Biochemist: The target is a bacterial protein containing an RNase H type-1 domain. Its binding site is a mostly helical face, with some strand and loop residues, and the binder is a 63-residue minibinder.

Target sequence: MHQREKREFSELIIHTDGASRGNPGKAGIGVAIYDKNYRLVEEVCRFIGESTNNVAEYHAMILAVQKAIAYNAKKVTFKTDSELLVRQLNGIYRVKSPGLLPLYKELSIFLNKIPAWEIQHVSREENLRADALANKGIDSQSDMR

Starting binder: DEQEEEDRDSFLKIAAVLLEELPRRIRKRKKPNIKAYLEDAAFMFSILMRHYEELQSQLVNRV

The predicted pose of the binder on its target:
């Protein structure tokens, strides 16, 4: 019986996307995790129930940060096509929405555990795998109770 | 099984992060306020409960 070794990666590049069918609507998240050489480490797709698009984007990033912590990452570059999320995490936009503020506070708690991180906006064309994972999360099952 | 141990370890890491954060928040508040301390604890607990529920959902969907 092979016991899975706990893998650690000191440096990660992580793409995230949140998708919804309607705003709000059935929603999914996609997270694509790469090592420093852009070799795929892990993919996650997940149905998250009903959500707005911005809430889904936050949930995707929260999962990404938790994965980075689990991998014991010391440096992480996060990439997303959500301009709002990037500007809010970089302190350019204040988070005032009651639906986003608790998620922003949670995300901040976990980000503080990563020694060095940055977040970059990327175009949709640069985020295709995460987008596909988010949609797969919706398509795989909206009826997971 | 091996996946259940990984899930437990992940959950415990999340819990550890939140348990380290709670006293830090209490110490940052300018005046003692039991209601505020309880609200901080409730917020941390709500985060932990959501992660537990997410793990439950993942276990139901595994083959």
């Amino acid at each position: 019986m092979h016991q899975r070794e706990k893998r650690e990666f000191s440096e990660l590049i992580i793409h995230t996307d949140g998708a919804s069918r309607g705003n709000p609507g059935k929603a999914g998240i996609g997270v694509a995790i790469y090592d420093k050489n852009y070799r795929l480490v892990e993919e996650v797709c997940r149905f998250i129930g009903e959500s707005t698009n911005n809430v889904a984007e936050y949930h995707a990033m929260i999962l990404a940060v938790q994965k980075a912590i689990a991998y014991n990452a010391k440096k992480v570059t996060f990439k997303t096509d959500s301009e709002l999320l990037v500007r809010q995490l970089n302190g350019i936009y204040r988070v005032k929405s009651p639906g986003l503020l608790p998620l922003y506070k949670e995300l901040s708690i976990f980000l503080n555990k990563i020694p060095a991180w940055e977040i970059q906006h990327v175009s949709r064309e640069e985020n295709l795998r995460a987008d596909a994972l988010a949609n797969k999360g919706i398509d795989s099952q909206s009826d997971m109770r | 099984d091996e996946q259940e141990e990984e899930d437990r370890d992940s959950f415990l890491k999340i819990a550890a992060v939140l348990l380290e954060e709670l006293p830090r928040r209490i110490r940052k508040r300018k005046k003692p306020n039991i209601k505020a301390y309880l609200e901080d604890a409730a917020f941390m607990f709500s985060i932990l409960m959501r992660h537990y529920e997410e793990l439950q959902s993942q276990l139901v969907n595994r083959v």

How does the binder sit?

Structural biologist: All structures and binding effects here are computed, not measured. The binder's first helix lies against target Gln66, Ala70, Ile109, Phe110 and Lys113, while its second meets Pro102, Lys105 and Glu106. Each variant is compared with the template, the best design so far.

Biochemist: What does Glu2→Asp + Val17→Met + Glu21→Tyr do to the binder?

Structural biologist: Predicted affinity falls sharply. In the template, Val17 rests against target Phe110 and Lys113, Glu21 against Ile109, and Glu2 grazes the target's N-terminus. The variant has no reliable placement. Larger side chains at 17 and 21 may crowd the interface, but no substitution is isolated.

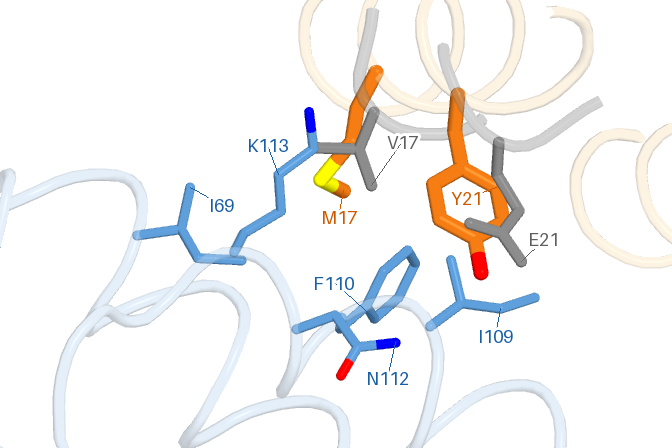
Val17→Met + Glu21→Tyr near target Ile109, Phe110 and Lys113, with old side chains gray, new ones orange and target residues blue. Here and below, any dashes link polar atoms that lie close in one sampled model; the text counts only contacts that most of the models share.

Biochemist: And Ile14→Leu?

Structural biologist: Predicted affinity holds about level. Ile14 touches target Gln66 and Phe110, whereas leucine keeps only Phe110. Either hydrophobic shape seems to suit that ring, and the template keeps isoleucine.

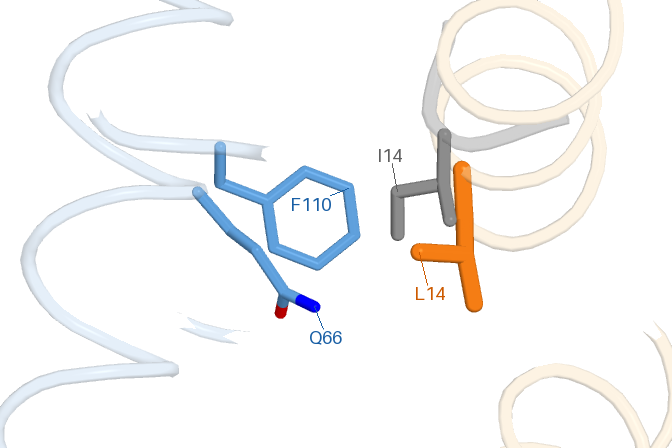
Ile14→Leu beside target Gln66 and Phe110.

Biochemist: What about Asp9→Arg + Glu21→Leu + Arg25→Lys?

Structural biologist: There is a steep fall in predicted affinity, and the binding geometry becomes uncertain. Asp9 forms a salt bridge with target Lys6, so arginine could turn attraction into repulsion. Glu21 and Arg25 both lean on target Ile109 in the template, so their replacements could also be responsible.

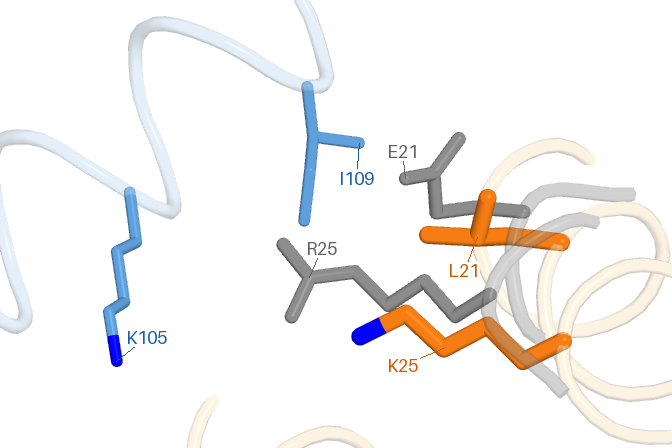
Glu21→Leu + Arg25→Lys near target Lys105 and Ile109.

Biochemist: How does Glu21→Tyr + Ile47→Tyr fare?

Structural biologist: Predicted affinity again falls a long way, with no trustworthy binding mode. Ile47 normally sits against target Glu106, where a ring may be too bulky. All three variants replacing Glu21 lose a dependable fit, which suggests it matters, although each carries other substitutions.

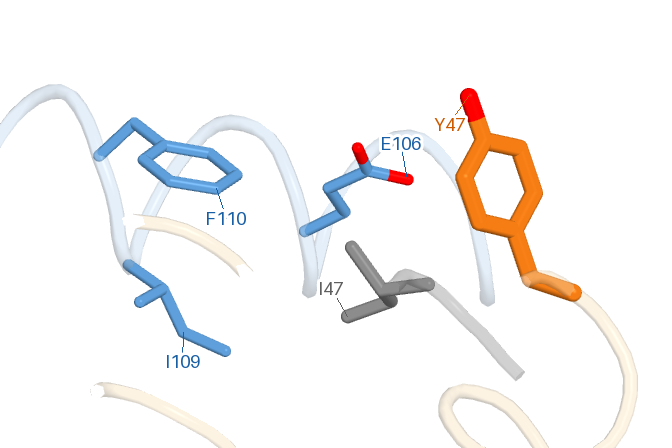
Ile47→Tyr overlaid on the template's pose, near target Glu106, Ile109 and Phe110.

Biochemist: What happens with Arg8→Ile?

Structural biologist: Predicted affinity rises, and this becomes the template. Neither side chain at this first-helix position makes lasting contact with the target, and binder Arg25 loses its contact with Ile109. The contacts don't explain the gain.

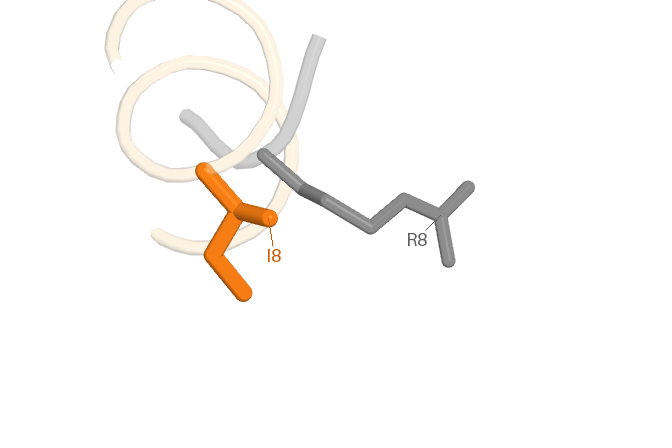
Arg8→Ile, with no target residue close enough to be drawn.

Biochemist: And Val17→Ile + Met44→Leu?

Structural biologist: The pair raises predicted affinity, and both join the template. Ile17 keeps target Phe110 and Lys113 and also reaches Ile69, so its extra carbon plausibly fills hydrophobic space. Leu44, in the second helix, only brushes Ile109, which methionine rests against. Target Gln66 now hydrogen-bonds to binder Ser10 instead of His51. Neither substitution can take sole credit.

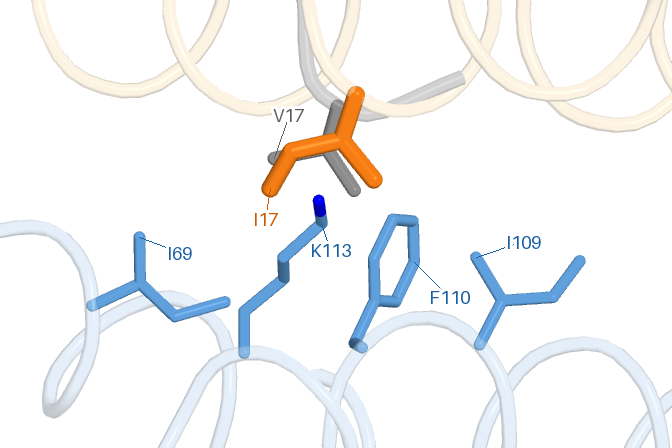
Val17→Ile among target Ile69, Ile109, Phe110 and Lys113.

Biochemist: What does Glu6→Gly do?

Structural biologist: Predicted affinity falls, so the template stands. Glu6 only skims target Glu5 here, and glycine makes no persistent contact. Gln66 switches back from binder Ser10 to His51. With so little direct contact lost, I suspect glycine's flexibility loosens the first helix.

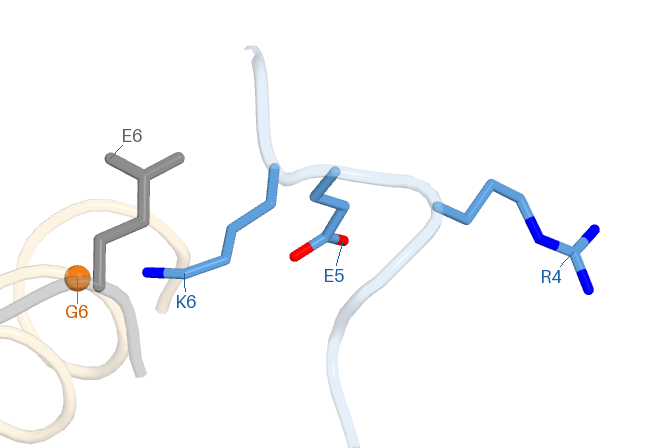
Glu6→Gly near target Arg4, Glu5 and Lys6.

Biochemist: How about Glu6→Asn + Arg62→Val?

Structural biologist: Predicted affinity is essentially unchanged, and neither is kept. Asn6 also gives up the glancing contact with target Glu5, which suggests it is dispensable. Position 62, in the binder's tail, has no regular target partner as either residue.

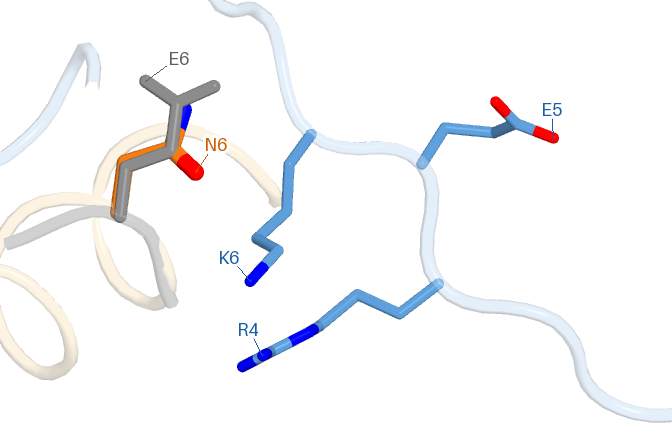
Glu6→Asn near target Arg4, Glu5 and Lys6.

Biochemist: And Glu2→Ala + Leu18→Val?

Structural biologist: This variant's predicted affinity falls. Ala2 loses a faint contact with target Gln3. Val18 still meets Phe110, though a shorter side chain may cover the ring less well. Two binder hydrogen bonds disappear, Ser10 to Gln66 and Lys13 to the Ala70 backbone, while His51 regains Gln66. The cause is unresolved.

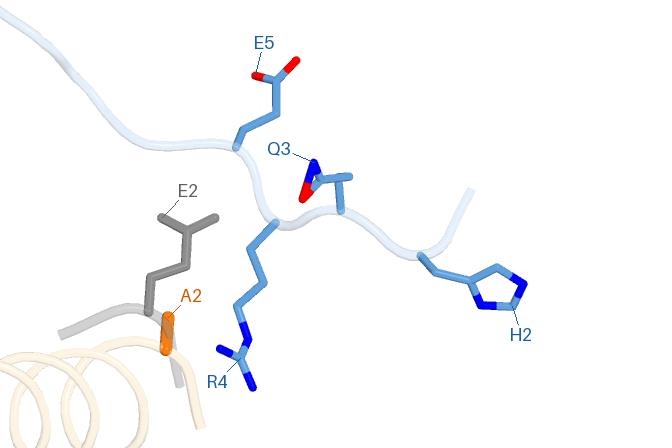
Glu2→Ala near target His2, Gln3, Arg4 and Glu5.

Biochemist: What comes of Ser10→Glu?

Structural biologist: Predicted affinity stays about the same, so the template keeps serine. Glutamate trades the hydrogen bond to target Gln66 for a salt bridge with Lys67 and packing against Lys67 and Ala70. The binder shifts, His51 picks up Gln66, and binder Lys13 approaches target Lys6. That repulsion may offset the new attraction.

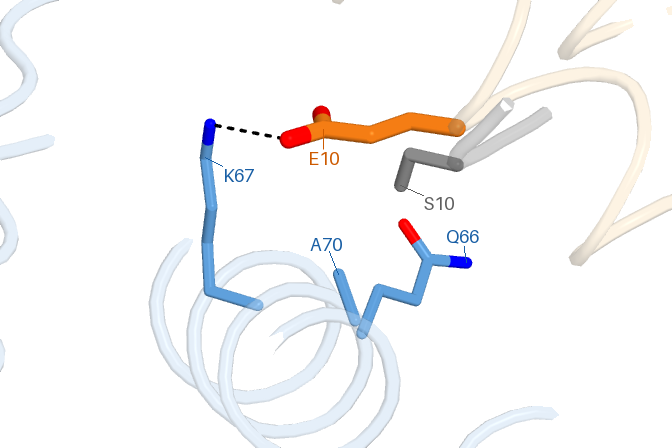
Ser10→Glu beside target Gln66, Lys67 and Ala70.

Biochemist: What about Asp1→Ile?

Structural biologist: Predicted affinity falls steeply. Neither residue at the binder's tip holds on to the target, though the Ser10 and Lys13 hydrogen bonds vanish. Aspartate can stabilize the start of a helix, which isoleucine does poorly, but the contacts don't account for so large a loss.

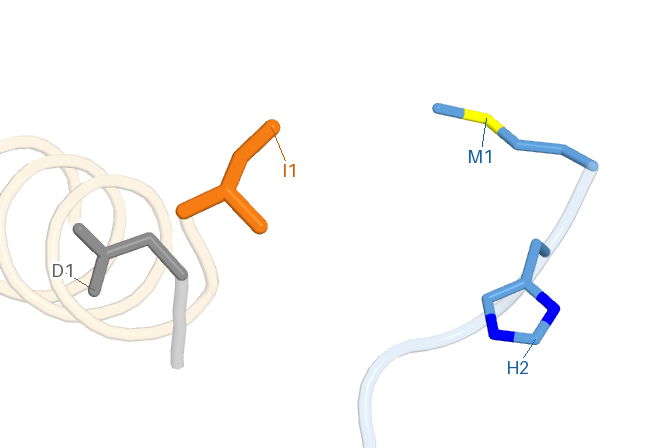
Asp1→Ile near target Met1 and His2.

Biochemist: And Glu2→Ala + Ser10→His + Arg50→Asn?

Structural biologist: A large fall in predicted affinity follows. Arg50 lies against target His59 and forms a salt bridge with Glu106, and the short, neutral asparagine does neither. His10 merely grazes Gln66, which passes to binder His51, while Ala2 loses Gln3 and Lys13 loses its backbone bond. The salt bridge is my main suspect, though this variant doesn't isolate it.

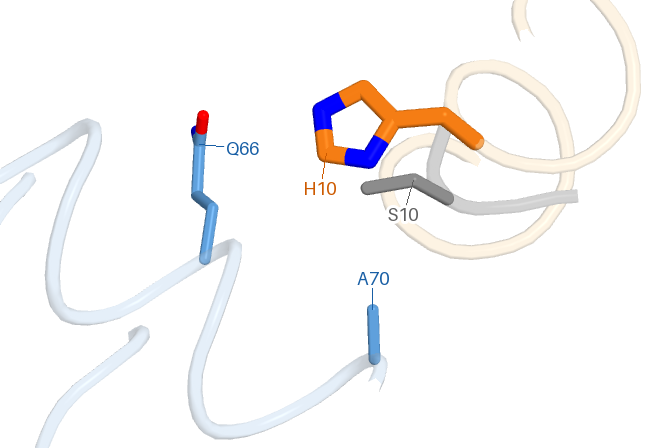
Ser10→His near target Gln66 and Ala70.

Biochemist: How does Gln3→Glu + Glu6→Asp + His51→Tyr compare?

Structural biologist: Predicted affinity hardly moves, and the template stays. Position 3 remains without a partner, while Asp6 gains a salt bridge to target Arg4. Where His51 hydrogen-bonds to Glu106, Tyr51 bonds to and lies against both Glu106 and Gln66. The Ser10 and Lys13 hydrogen bonds are lost, so gains and losses may cancel.

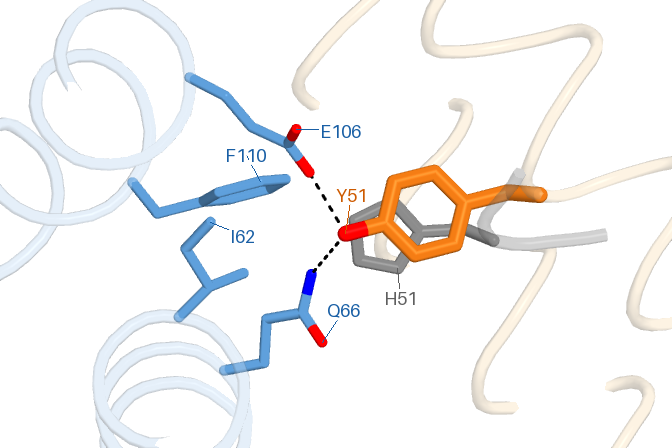
His51→Tyr among target Ile62, Gln66, Glu106 and Phe110.

Biochemist: What about Ser10→Glu + Lys35→Glu + Tyr37→Asn?

Structural biologist: Predicted affinity rises, and all three enter the template. Glu10 pairs with target Lys67 and rests on Ala70, His51 takes over Gln66, and Lys13 loses its backbone bond. Positions 35 and 37, in the second helix, have no lasting target contact before or after. Since Ser10→Glu alone makes little difference, one or both probably contribute indirectly, perhaps through the binder's charge or fold.

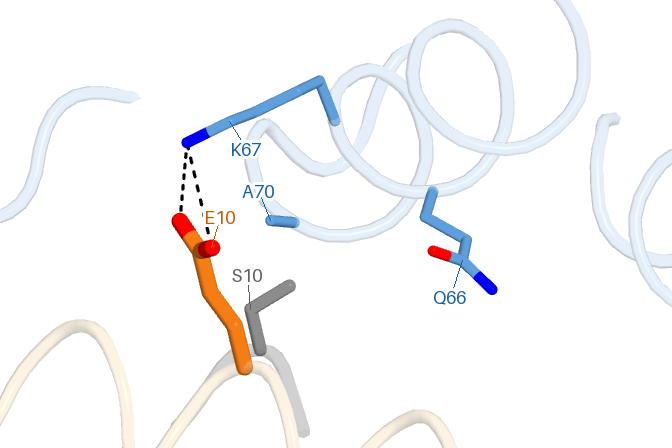
Ser10→Glu near target Gln66, Lys67 and Ala70.

Biochemist: And Arg50→Asn by itself?

Structural biologist: That makes predicted affinity fall sharply. The salt bridge to target Glu106 disappears and asparagine finds no other partner. This isolates position 50, and suggests that arginine's reach and positive charge anchor the second helix.

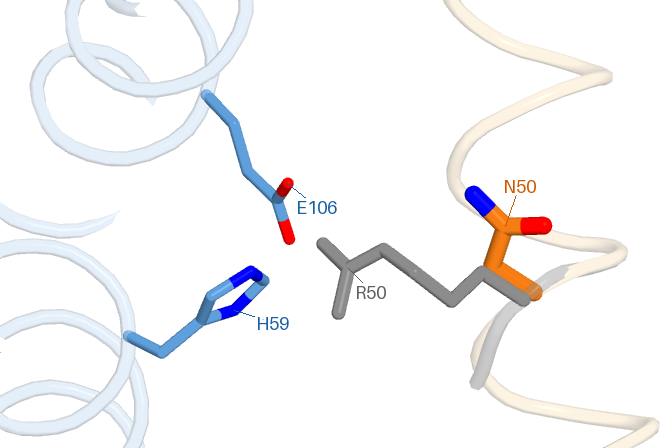
Arg50→Asn near target His59 and Glu106.

Biochemist: What does Glu6→Ala do?

Structural biologist: It leaves predicted affinity much as it is, and isn't adopted. Only a light touch on target Arg4 is lost. Alanine favors helices, so this supports the idea that glycine's cost comes from backbone flexibility.

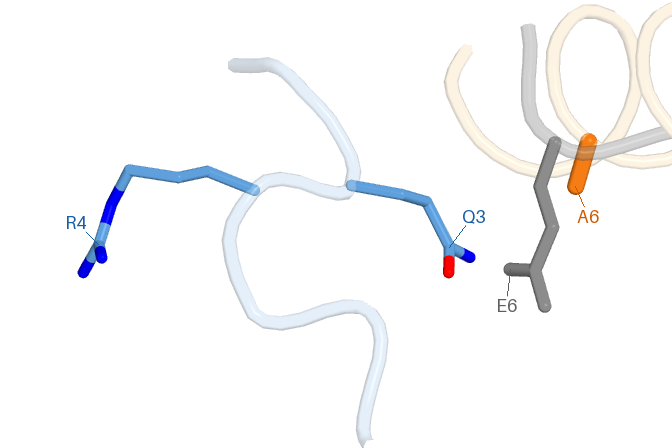
Glu6→Ala near target Gln3 and Arg4.

Biochemist: And Glu10→Ser + Ile17→Val?

Structural biologist: Predicted affinity falls with these two reversions, so the template stands. Ser10 loses the salt bridge to target Lys67 and scarcely reaches Ala70. Val17 keeps Phe110 and Lys113 but loses Ile69. A salt bridge from binder Glu20 to Lys113 appears, apparently without compensating. Either reversion could contribute.

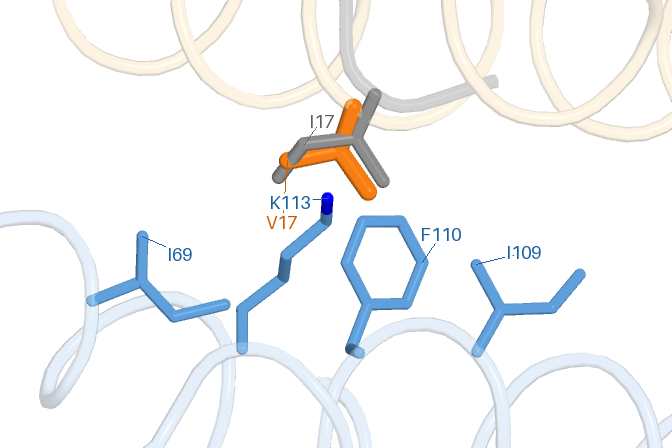
Ile17→Val among target Ile69, Ile109, Phe110 and Lys113.

Biochemist: Which design comes out best overall?

Structural biologist: The one carrying Arg8→Ile + Ser10→Glu + Val17→Ile + Lys35→Glu + Tyr37→Asn + Met44→Leu. Its predicted affinity is far above the starting binder's, and its interface is modelled with confidence.

Final binder: DEQEEEDIDEFLKIAAILLEELPRRIRKRKKPNIEANLEDAAFLFSILMRHYEELQSQLVNRV

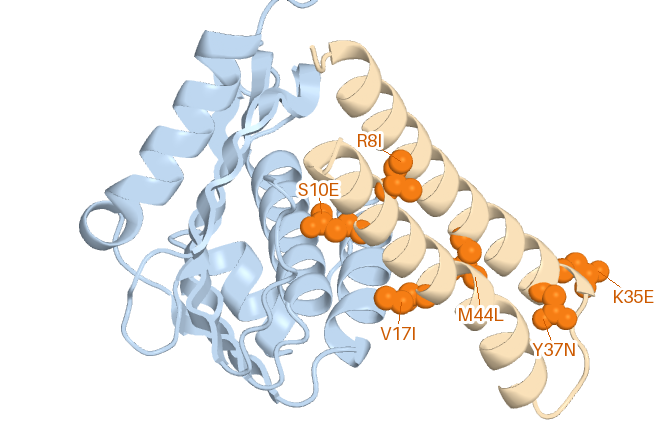
The whole final complex, with the target pale blue, the binder pale orange and side chains that differ from the start as orange spheres.

Biochemist: So what does this target want from a binder?

Structural biologist: The predictions favor hydrophobic side chains around target Phe110: isoleucine or leucine at binder position 14, leucine at 18, and isoleucine at 17, which also reaches Ile69. Alongside, binder Glu21 rests on Ile109, Phe43 on Pro102 and Lys105, and Ile47 on Glu106.

The clearest polar preference is a long, positive side chain at 50, arginine, facing target Glu106. Position 51 suits a hydrogen-bonding ring, histidine or apparently tyrosine, between Gln66 and Glu106. Glutamate at 10 complements Lys67, though it brings no gain alone.

The predictions disfavor asparagine at 50, glycine at 6 and isoleucine at 1. Replacing Glu21, shortening Leu18 or putting tyrosine at 47 also looks risky, although that evidence comes only from combined substitutions. Positions outside the interface deserve attention too, since isoleucine at 8 improves predicted affinity without any steady contact with the target.